The starting design was a 124-residue nanobody set against a FeoA-like domain-containing protein from Verrucomicrobiota, whose family is associated with ferrous iron transport.

Target: MQATLDQPTDASNWSKLNHFNRGEKVRVRHLQGQESFCNRLREMGFCELSEVQILNNNGAMLCQVCGAKVCLSRQVADSILVSPSSC

Starting nanobody: EVQLVESGGGLVQPGGSLRLSCAASGFTDINVEIIGWVRRAPGKGEELVARLLPFNGSTSYADSVKGRFTISADISKNTAYLQMNSLRVEDTAVYYCARRDVFTSGPDDDFDYWGQGTLVTVSS

Structure prediction before any mutation:
């Protein structure tokens, strides 16, 4: 990712997906990991700027993205950096 | 077709060390897998000894082996390892390497591919 003056002031202020709880909506900002791992996340709907709705965060992360329900382990969800939507 | 082959088991005295290896054949990408070492001691159930997520380097260990065992992987060889130091008699077990796609849901010890197991005997 290449930062510019038109970008958010500091990408390190984005939070891990695990930080958010049921009912919250977030937007994908960055995927952490090796390229093949990140490509798998994108295939599941976690493209940059995609909106994700948190359905449950008790143990595994259950969320809705691109019209599908997706269940992620906490470790996988830790690789997805997001920002709040509609705040 | 993916096949997992363990090696490196054997007889060792208490306090000794062994390094187990787990090579995969077939088309698989260790970067999108959870790697585990599971052991089954005589008369006991299965225990997840060590777990590695190569995509971010995260590891976890059973309390019984923390500080003595180290899980690792060589991504270029698609091979996982378990370095076992300071072995004790209670470490005697058949050790299985196992892998699962990191994106499937399930318990930490629910694996898709299993090796045949390699026996580790710790005895004087």
């Amino acid at each position: 990712m290449q930062a510019t003056l038109d970008q958010p002031t500091d990408a390190s202020n984005w939070s891990k997906l695990n930080h958010f709880n049921r009912g919250e909506k977030v937007r994908v900002r960055h995927l952490q990991g090796q390229e093949s791992f990140c490509n798998r996340l994108r295939e599941m709907g976690f493209c940059e700027l995609s909106e994700v709705q948190i359905l449950n965060n008790n143990g595994a992360m259950l969320c809705q993205v691109c019209g599908a329900k997706v269940c992620l382990s906490r470790q996988v969800a830790d690789s997805i950096l997001v920002s709040p939507s509609s705040c | 077709e993916v096949q997992l082959v363990e090696s490196g088991g054997g007889l060792v005295q208490p306090g000794g060390s062994l390094r187990l290896s787990c090579a995969a054949s077939g088309f698989t990408d260790i970067n999108v897998e959870i790697i585990g070492w599971v052991r089954r001691a005589p008369g006991k159930g299965e225990e997840l000894v060590a777990r590695l997520l190569p995509f971010n380097g995260s590891t976890s260990y059973a309390d019984s082996v923390k500080g003595r065992f180290t899980i690792s992987a060589d991504i270029s060889k698609n091979t996982a390892y378990l370095q076992m130091n300071s072995l004790r008699v209670e470490d005697t077990a058949v050790y299985y390497c196992a892998r699962r796609d990191v994106f499937t849901s399930g318990p930490d010890d629910d694996f898709d591919y299993w090796g045949q197991g390699t026996l580790v005997t710790v005895s004087s």

Numbering runs sequentially along each chain and follows no antibody scheme. Every structure and effect below comes from a model's prediction and scoring of the interface, and none was measured.

The nanobody sat on a mostly helical patch. From CDR3, Phe103 lay against the target's Phe37, Arg40, Leu41, Met44 and Val76, while the binder's Val32, Phe55 and Val102 added nonpolar contacts around Phe37. Binder Asp101 formed a salt bridge with target Arg40. In CDR1, Asp29 and Asn31 hydrogen-bonded to the target's Ser36 and Gln34, respectively. Binder Leu53 and Phe55 leaned on target Gln75, and binder Ser105 reached Cys71 on a target strand.

## Mutant 1: Asn31Asp/Phe103Pro

Asn31Asp/Phe103Pro scored below the starting design. The mutant could not be placed reliably on the target, so any explanation rests on the old contacts. Proline would give up most of Phe103's hydrophobic surface and constrain CDR3, while aspartate would replace the amide that bonded to target Gln34. Either edit could have been responsible.

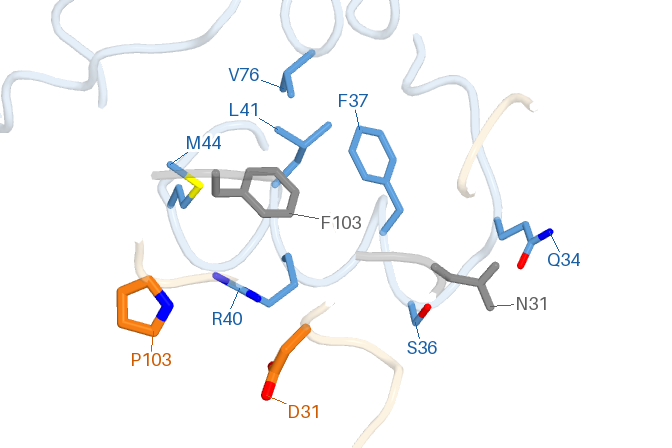
Asn31Asp/Phe103Pro is laid onto the starting pose near target Gln34, Phe37 and Met44, with old side chains gray, new ones orange and target residues blue. These views use one predicted model apiece and draw its polar contacts as dashes; some don't hold up in repeat predictions, and the text doesn't count them.

## Mutant 2: Ser58Glu

With Ser58Glu in CDR2, the design scored about level with the start. Serine had made no consistent contact, whereas the longer glutamate hydrogen-bonded to target Gln75. The bond may only have repaid the cost of taking both groups away from water, and the edit was not kept.

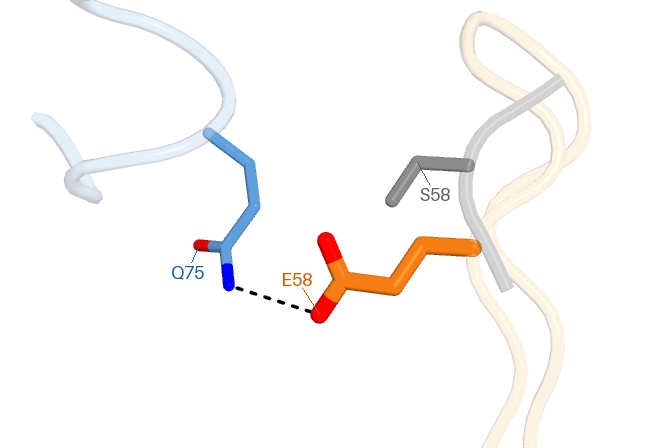
Ser58Glu is shown beside target Gln75.

## Mutant 3: Phe55Leu/Val102Tyr

The pair Phe55Leu/Val102Tyr was predicted to destabilize the complex. Both original residues had touched target Phe37 and Val76, and Phe55 in CDR2 also met Gln75. No dependable pose emerged for the mutant. Shrinking one side chain while enlarging the other may have spoiled their shared fit, but their effects cannot be separated.

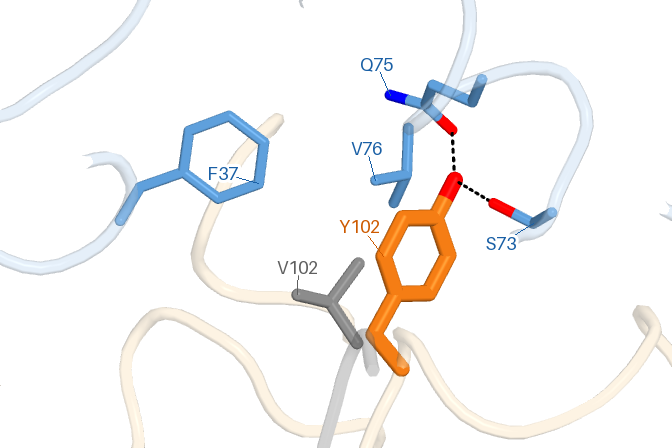
Val102Tyr appears with target Phe37, Ser73, Gln75 and Val76.

## Mutant 4: Asp101Gln

Asp101Gln scored below the running best, which was still the start. Glutamine can form hydrogen bonds but lacks the negative charge that paired with target Arg40. Loss of the salt bridge is the likely cause, although the mutant's placement was uncertain.

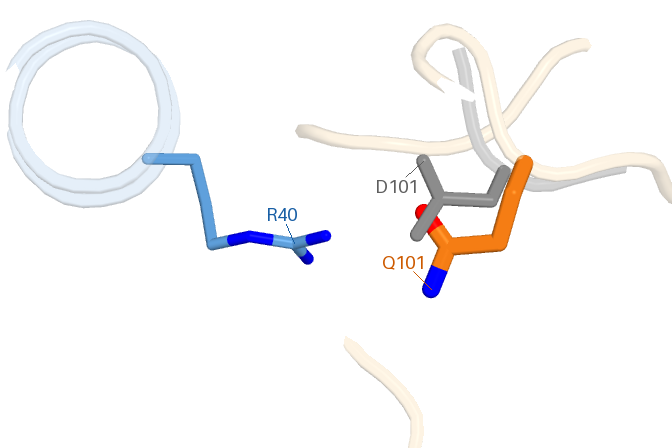
Asp101Gln is drawn next to target Arg40.

## Mutant 5: Asp101Pro

At the same position, Asp101Pro was predicted to destabilize the complex. Proline offers target Arg40 no charged partner and restricts the backbone, so it may also have bent CDR3. There was no trustworthy pose in which to check this.

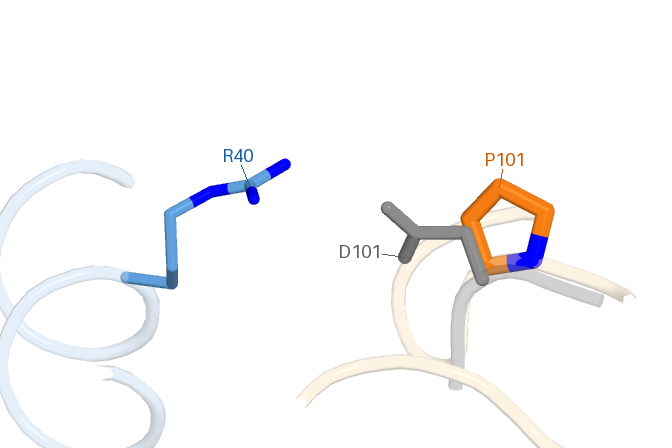
Asp101Pro is shown with target Arg40.

## Mutant 6: Val32Leu

Val32Leu in CDR1 left the predicted stability essentially unchanged. Leucine kept valine's contact with target Phe37 and also reached Arg40. However, binder Asn31 lost its hydrogen bond to target Gln34, and binder Phe55 and Val102 both came off target Val76. The gains and losses apparently cancelled, and valine stayed.

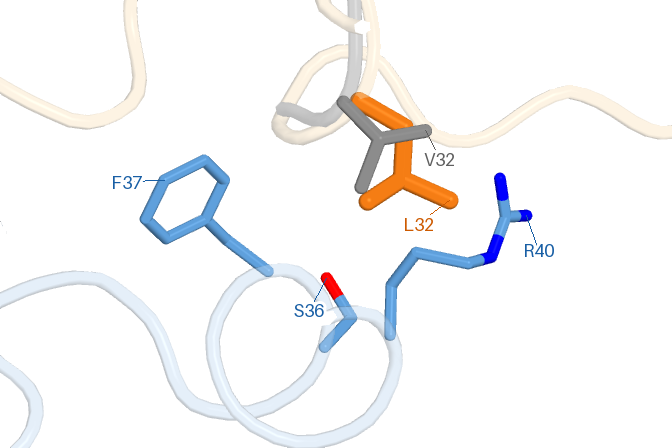
Val32Leu appears alongside target Ser36, Phe37 and Arg40.

## Mutant 7: Asp101Ser

The Asp101Ser mutant scored below the start. Serine is short and neutral, a poor substitute for a carboxylate facing target Arg40, and the nanobody's position was again unresolved. That glutamine, proline and serine all fell short suggests that the charge mattered.

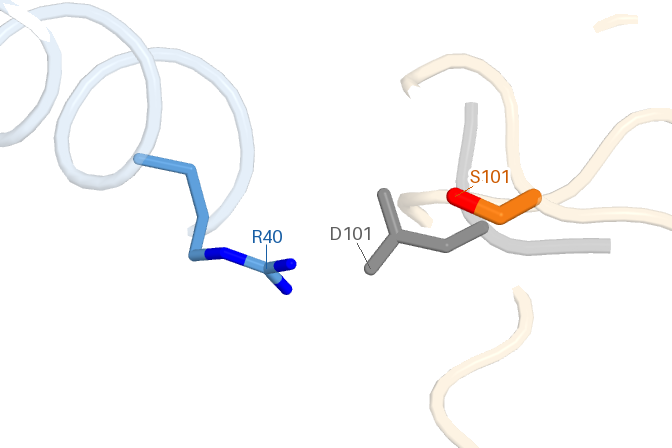
Asp101Ser is pictured near target Arg40.

## Mutant 8: Ser105Ala

Ser105Ala in CDR3 scored about the same as the start and was set aside. Serine had rested against target Cys71, while alanine made no lasting contact. The original contact therefore seems to have contributed little.

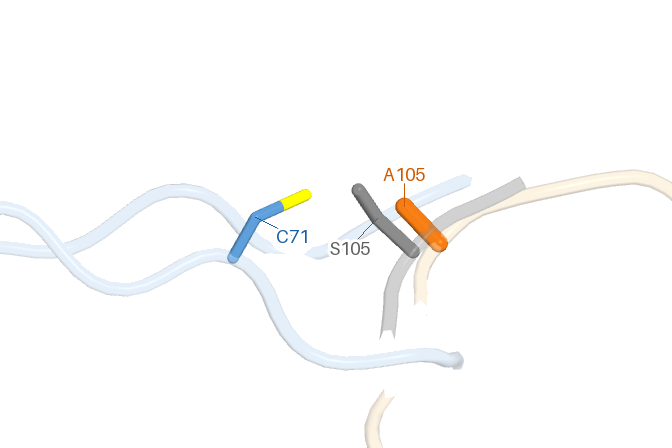
Ser105Ala is shown near target Cys71.

## Mutant 9: Ser105Val

Ser105Val was predicted to stabilize the complex by a large margin, and this mutant became the running best. Where serine had touched only target Cys71, valine lay along Cys71, Leu72 and Ser73. Its branched, nonpolar side chain probably filled space against the strand and adjoining loop. Since alanine had made no difference, added bulk is a better explanation than removal of the hydroxyl.

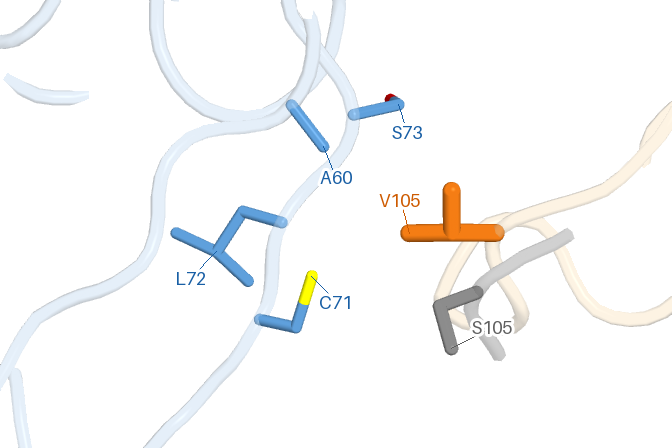
Ser105Val is drawn with target Ala60, Cys71, Leu72 and Ser73.

## Mutant 10: Asn31Ser/Asp101Tyr

Built on the Val105 design, Asn31Ser/Asp101Tyr scored below it. In that parent, binder Asn31 hydrogen-bonded to both target Gln34 and Ser36. Serine kept the Ser36 bond and still touched Gln34, but no longer bonded to it. Tyr101 lost the salt bridge to target Arg40 and found no steady replacement.

Elsewhere, the binder's framework Ile75 met target Gln34, and binder Val102 left target Val76. The missing salt bridge fits the earlier Asp101 results, though the CDR1 edit may have contributed.

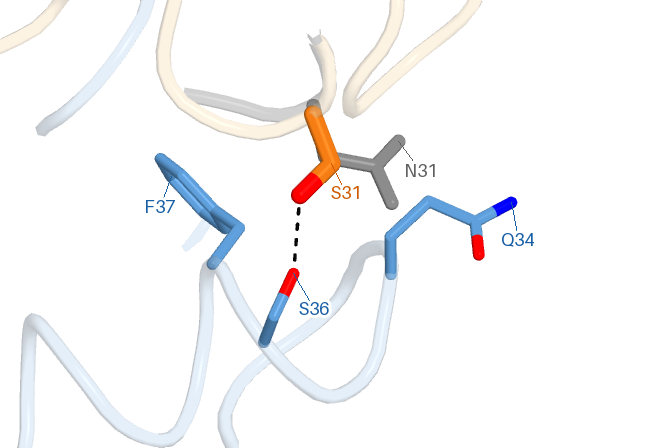
Asn31Ser appears with target Gln34, Ser36 and Phe37.

## Mutant 11: Thr104Arg

Thr104Arg in CDR3 scored above the running best and was carried forward with Val105. Neither threonine nor arginine held a steady contact with the target, so the contacts do not explain the gain. An effect on loop shape or longer-range electrostatics is possible.

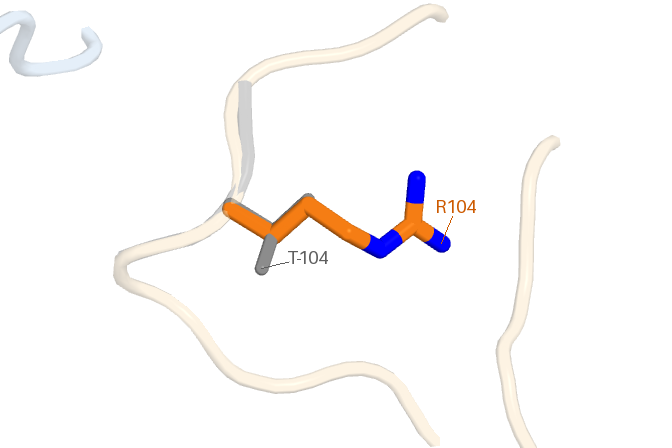
Thr104Arg is shown with no target residue close enough to draw.

## Mutant 12: Ser58Glu

On the Arg104/Val105 background, Ser58Glu made no appreciable difference to the score and was not retained. Glutamate only grazed target Gln75, where serine had made no regular contact, and binder Val102 lost its contact with target Val76.

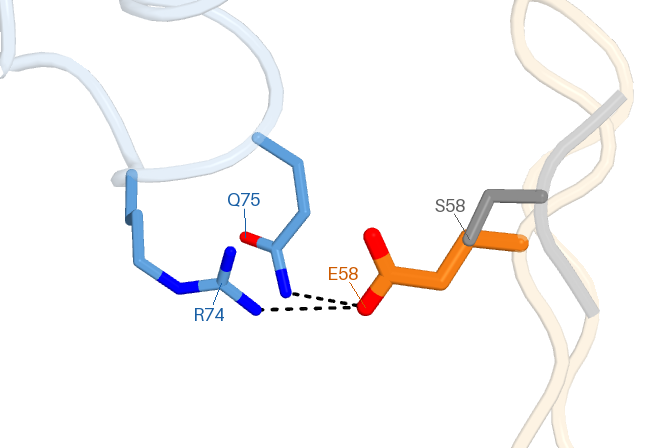
Ser58Glu is pictured with target Arg74 and Gln75.

## Mutant 13: Arg51Met/Phe103Tyr

Arg51Met/Phe103Tyr scored far below the running best. Arg51 in CDR2 had only brushed target Gln75, whereas Phe103 occupied the middle of the hydrophobic patch. Tyrosine might have pushed a hydroxyl into that nonpolar space, and losing Arg51 might have disturbed the nanobody's own loops. With combined edits and no reliable pose, the cause remained open.

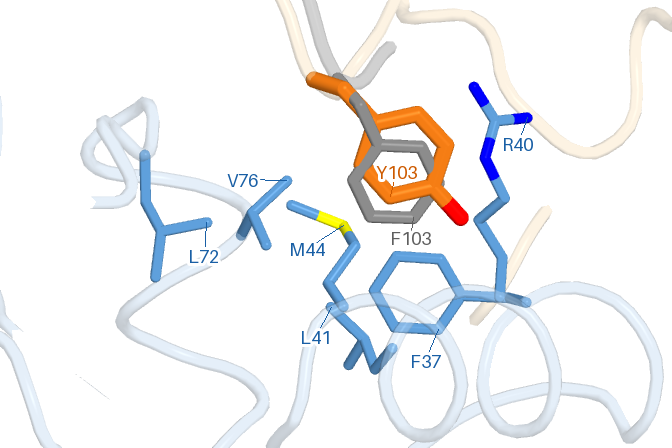
Phe103Tyr is drawn among target Phe37, Arg40, Leu41, Met44, Leu72 and Val76.

## Mutant 14: Phe103Ile

On its own, Phe103Ile was predicted to destabilize the complex severely, and the mutant could not be positioned with confidence. Isoleucine is hydrophobic too, but it is shorter and branched, and probably could not span the target surface from Phe37 and Met44 to Val76 as the flat ring had. Size and shape appeared to matter along with hydrophobicity.

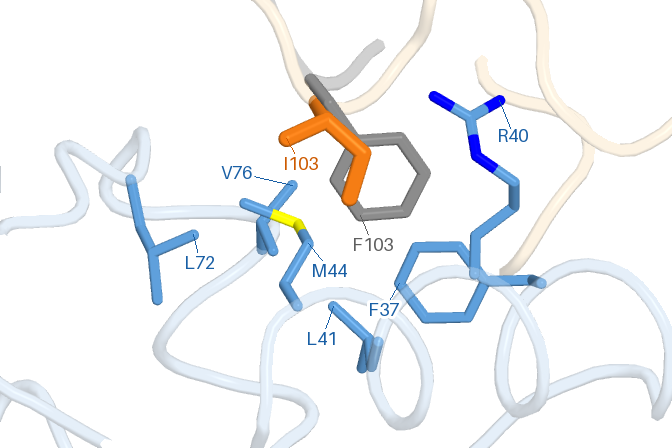
Phe103Ile is shown with target Phe37, Arg40, Leu41, Met44, Leu72 and Val76.

## Mutant 15: Asn56Ser

With Asn56Ser in CDR2, the design scored below the running best. Asparagine had made glancing contact with target Gln75, and the shorter serine had no steady partner. So light a contact hardly explains the drop, and asparagine may also have supported the CDR2 turn.

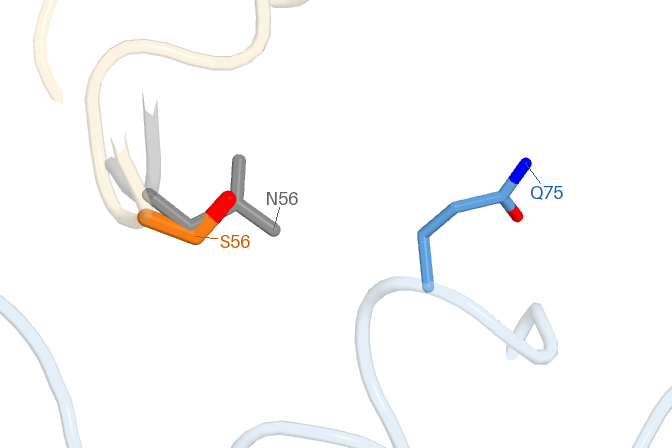
Asn56Ser appears near target Gln75.

## Mutant 16: Ile30Leu/Ser58Glu

Together, Ile30Leu/Ser58Glu were predicted to stabilize the complex, and both were kept. Position 30 in CDR1 had no consistent target contact before or after. Unlike serine, Glu58 hydrogen-bonded to target Gln75, while binder Val102 lost its contact with target Val76.

The new bond is not a sufficient explanation, because Ser58Glu alone had been neutral twice, once with that same bond. Leucine may have adjusted CDR1 or acted jointly with the glutamate, but it was never tested alone.

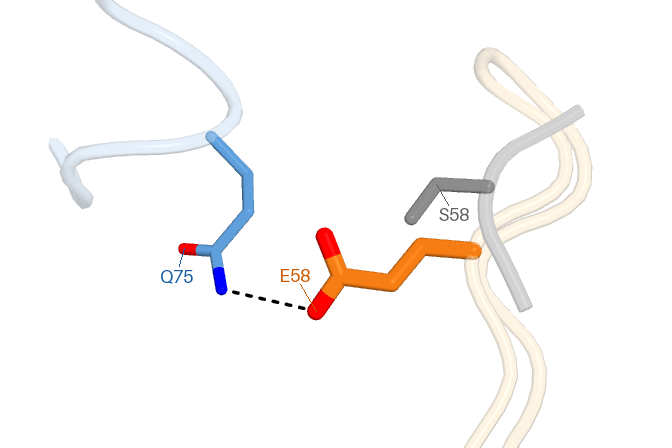
Ser58Glu is drawn beside target Gln75.

## The overall best design

The best design carried Ile30Leu/Ser58Glu/Thr104Arg/Ser105Val. It scored far above the start, and its interface was predicted with confidence.

Final nanobody: EVQLVESGGGLVQPGGSLRLSCAASGFTDLNVEIIGWVRRAPGKGEELVARLLPFNGETSYADSVKGRFTISADISKNTAYLQMNSLRVEDTAVYYCARRDVFRVGPDDDFDYWGQGTLVTVSS

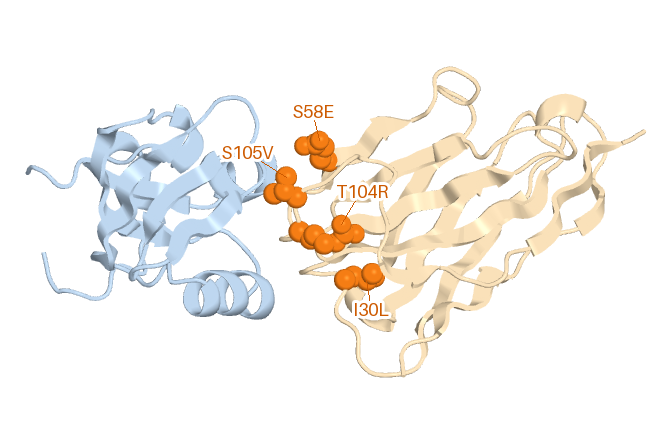
The whole final complex is shown with the target pale blue, the binder pale orange and the side chains that differ from the start as orange spheres.

For this target, the predictions favored an interface built around CDR3: phenylalanine at binder position 103 against the hydrophobic helical patch, negatively charged aspartate at 101 opposite target Arg40, and a branched, nonpolar valine at 105 along target Cys71, Leu72 and Ser73. Around these, binder Val32, Phe55 and Val102 covered target Phe37. Binder Asp29 and Asn31 met the target's polar Ser36 and Gln34, and binder Leu53, Phe55 and Glu58 gathered at target Gln75. For less clear reasons, the predictions also preferred arginine at 104, asparagine at 56, and Leu30 paired with Glu58.

The edits to avoid, by the same predictions, were neutral replacements for Asp101, isoleucine at 103 and serine at 56. Proline or tyrosine at 103 and the Phe55Leu/Val102Tyr pair also fared poorly, although that evidence came only from combined edits.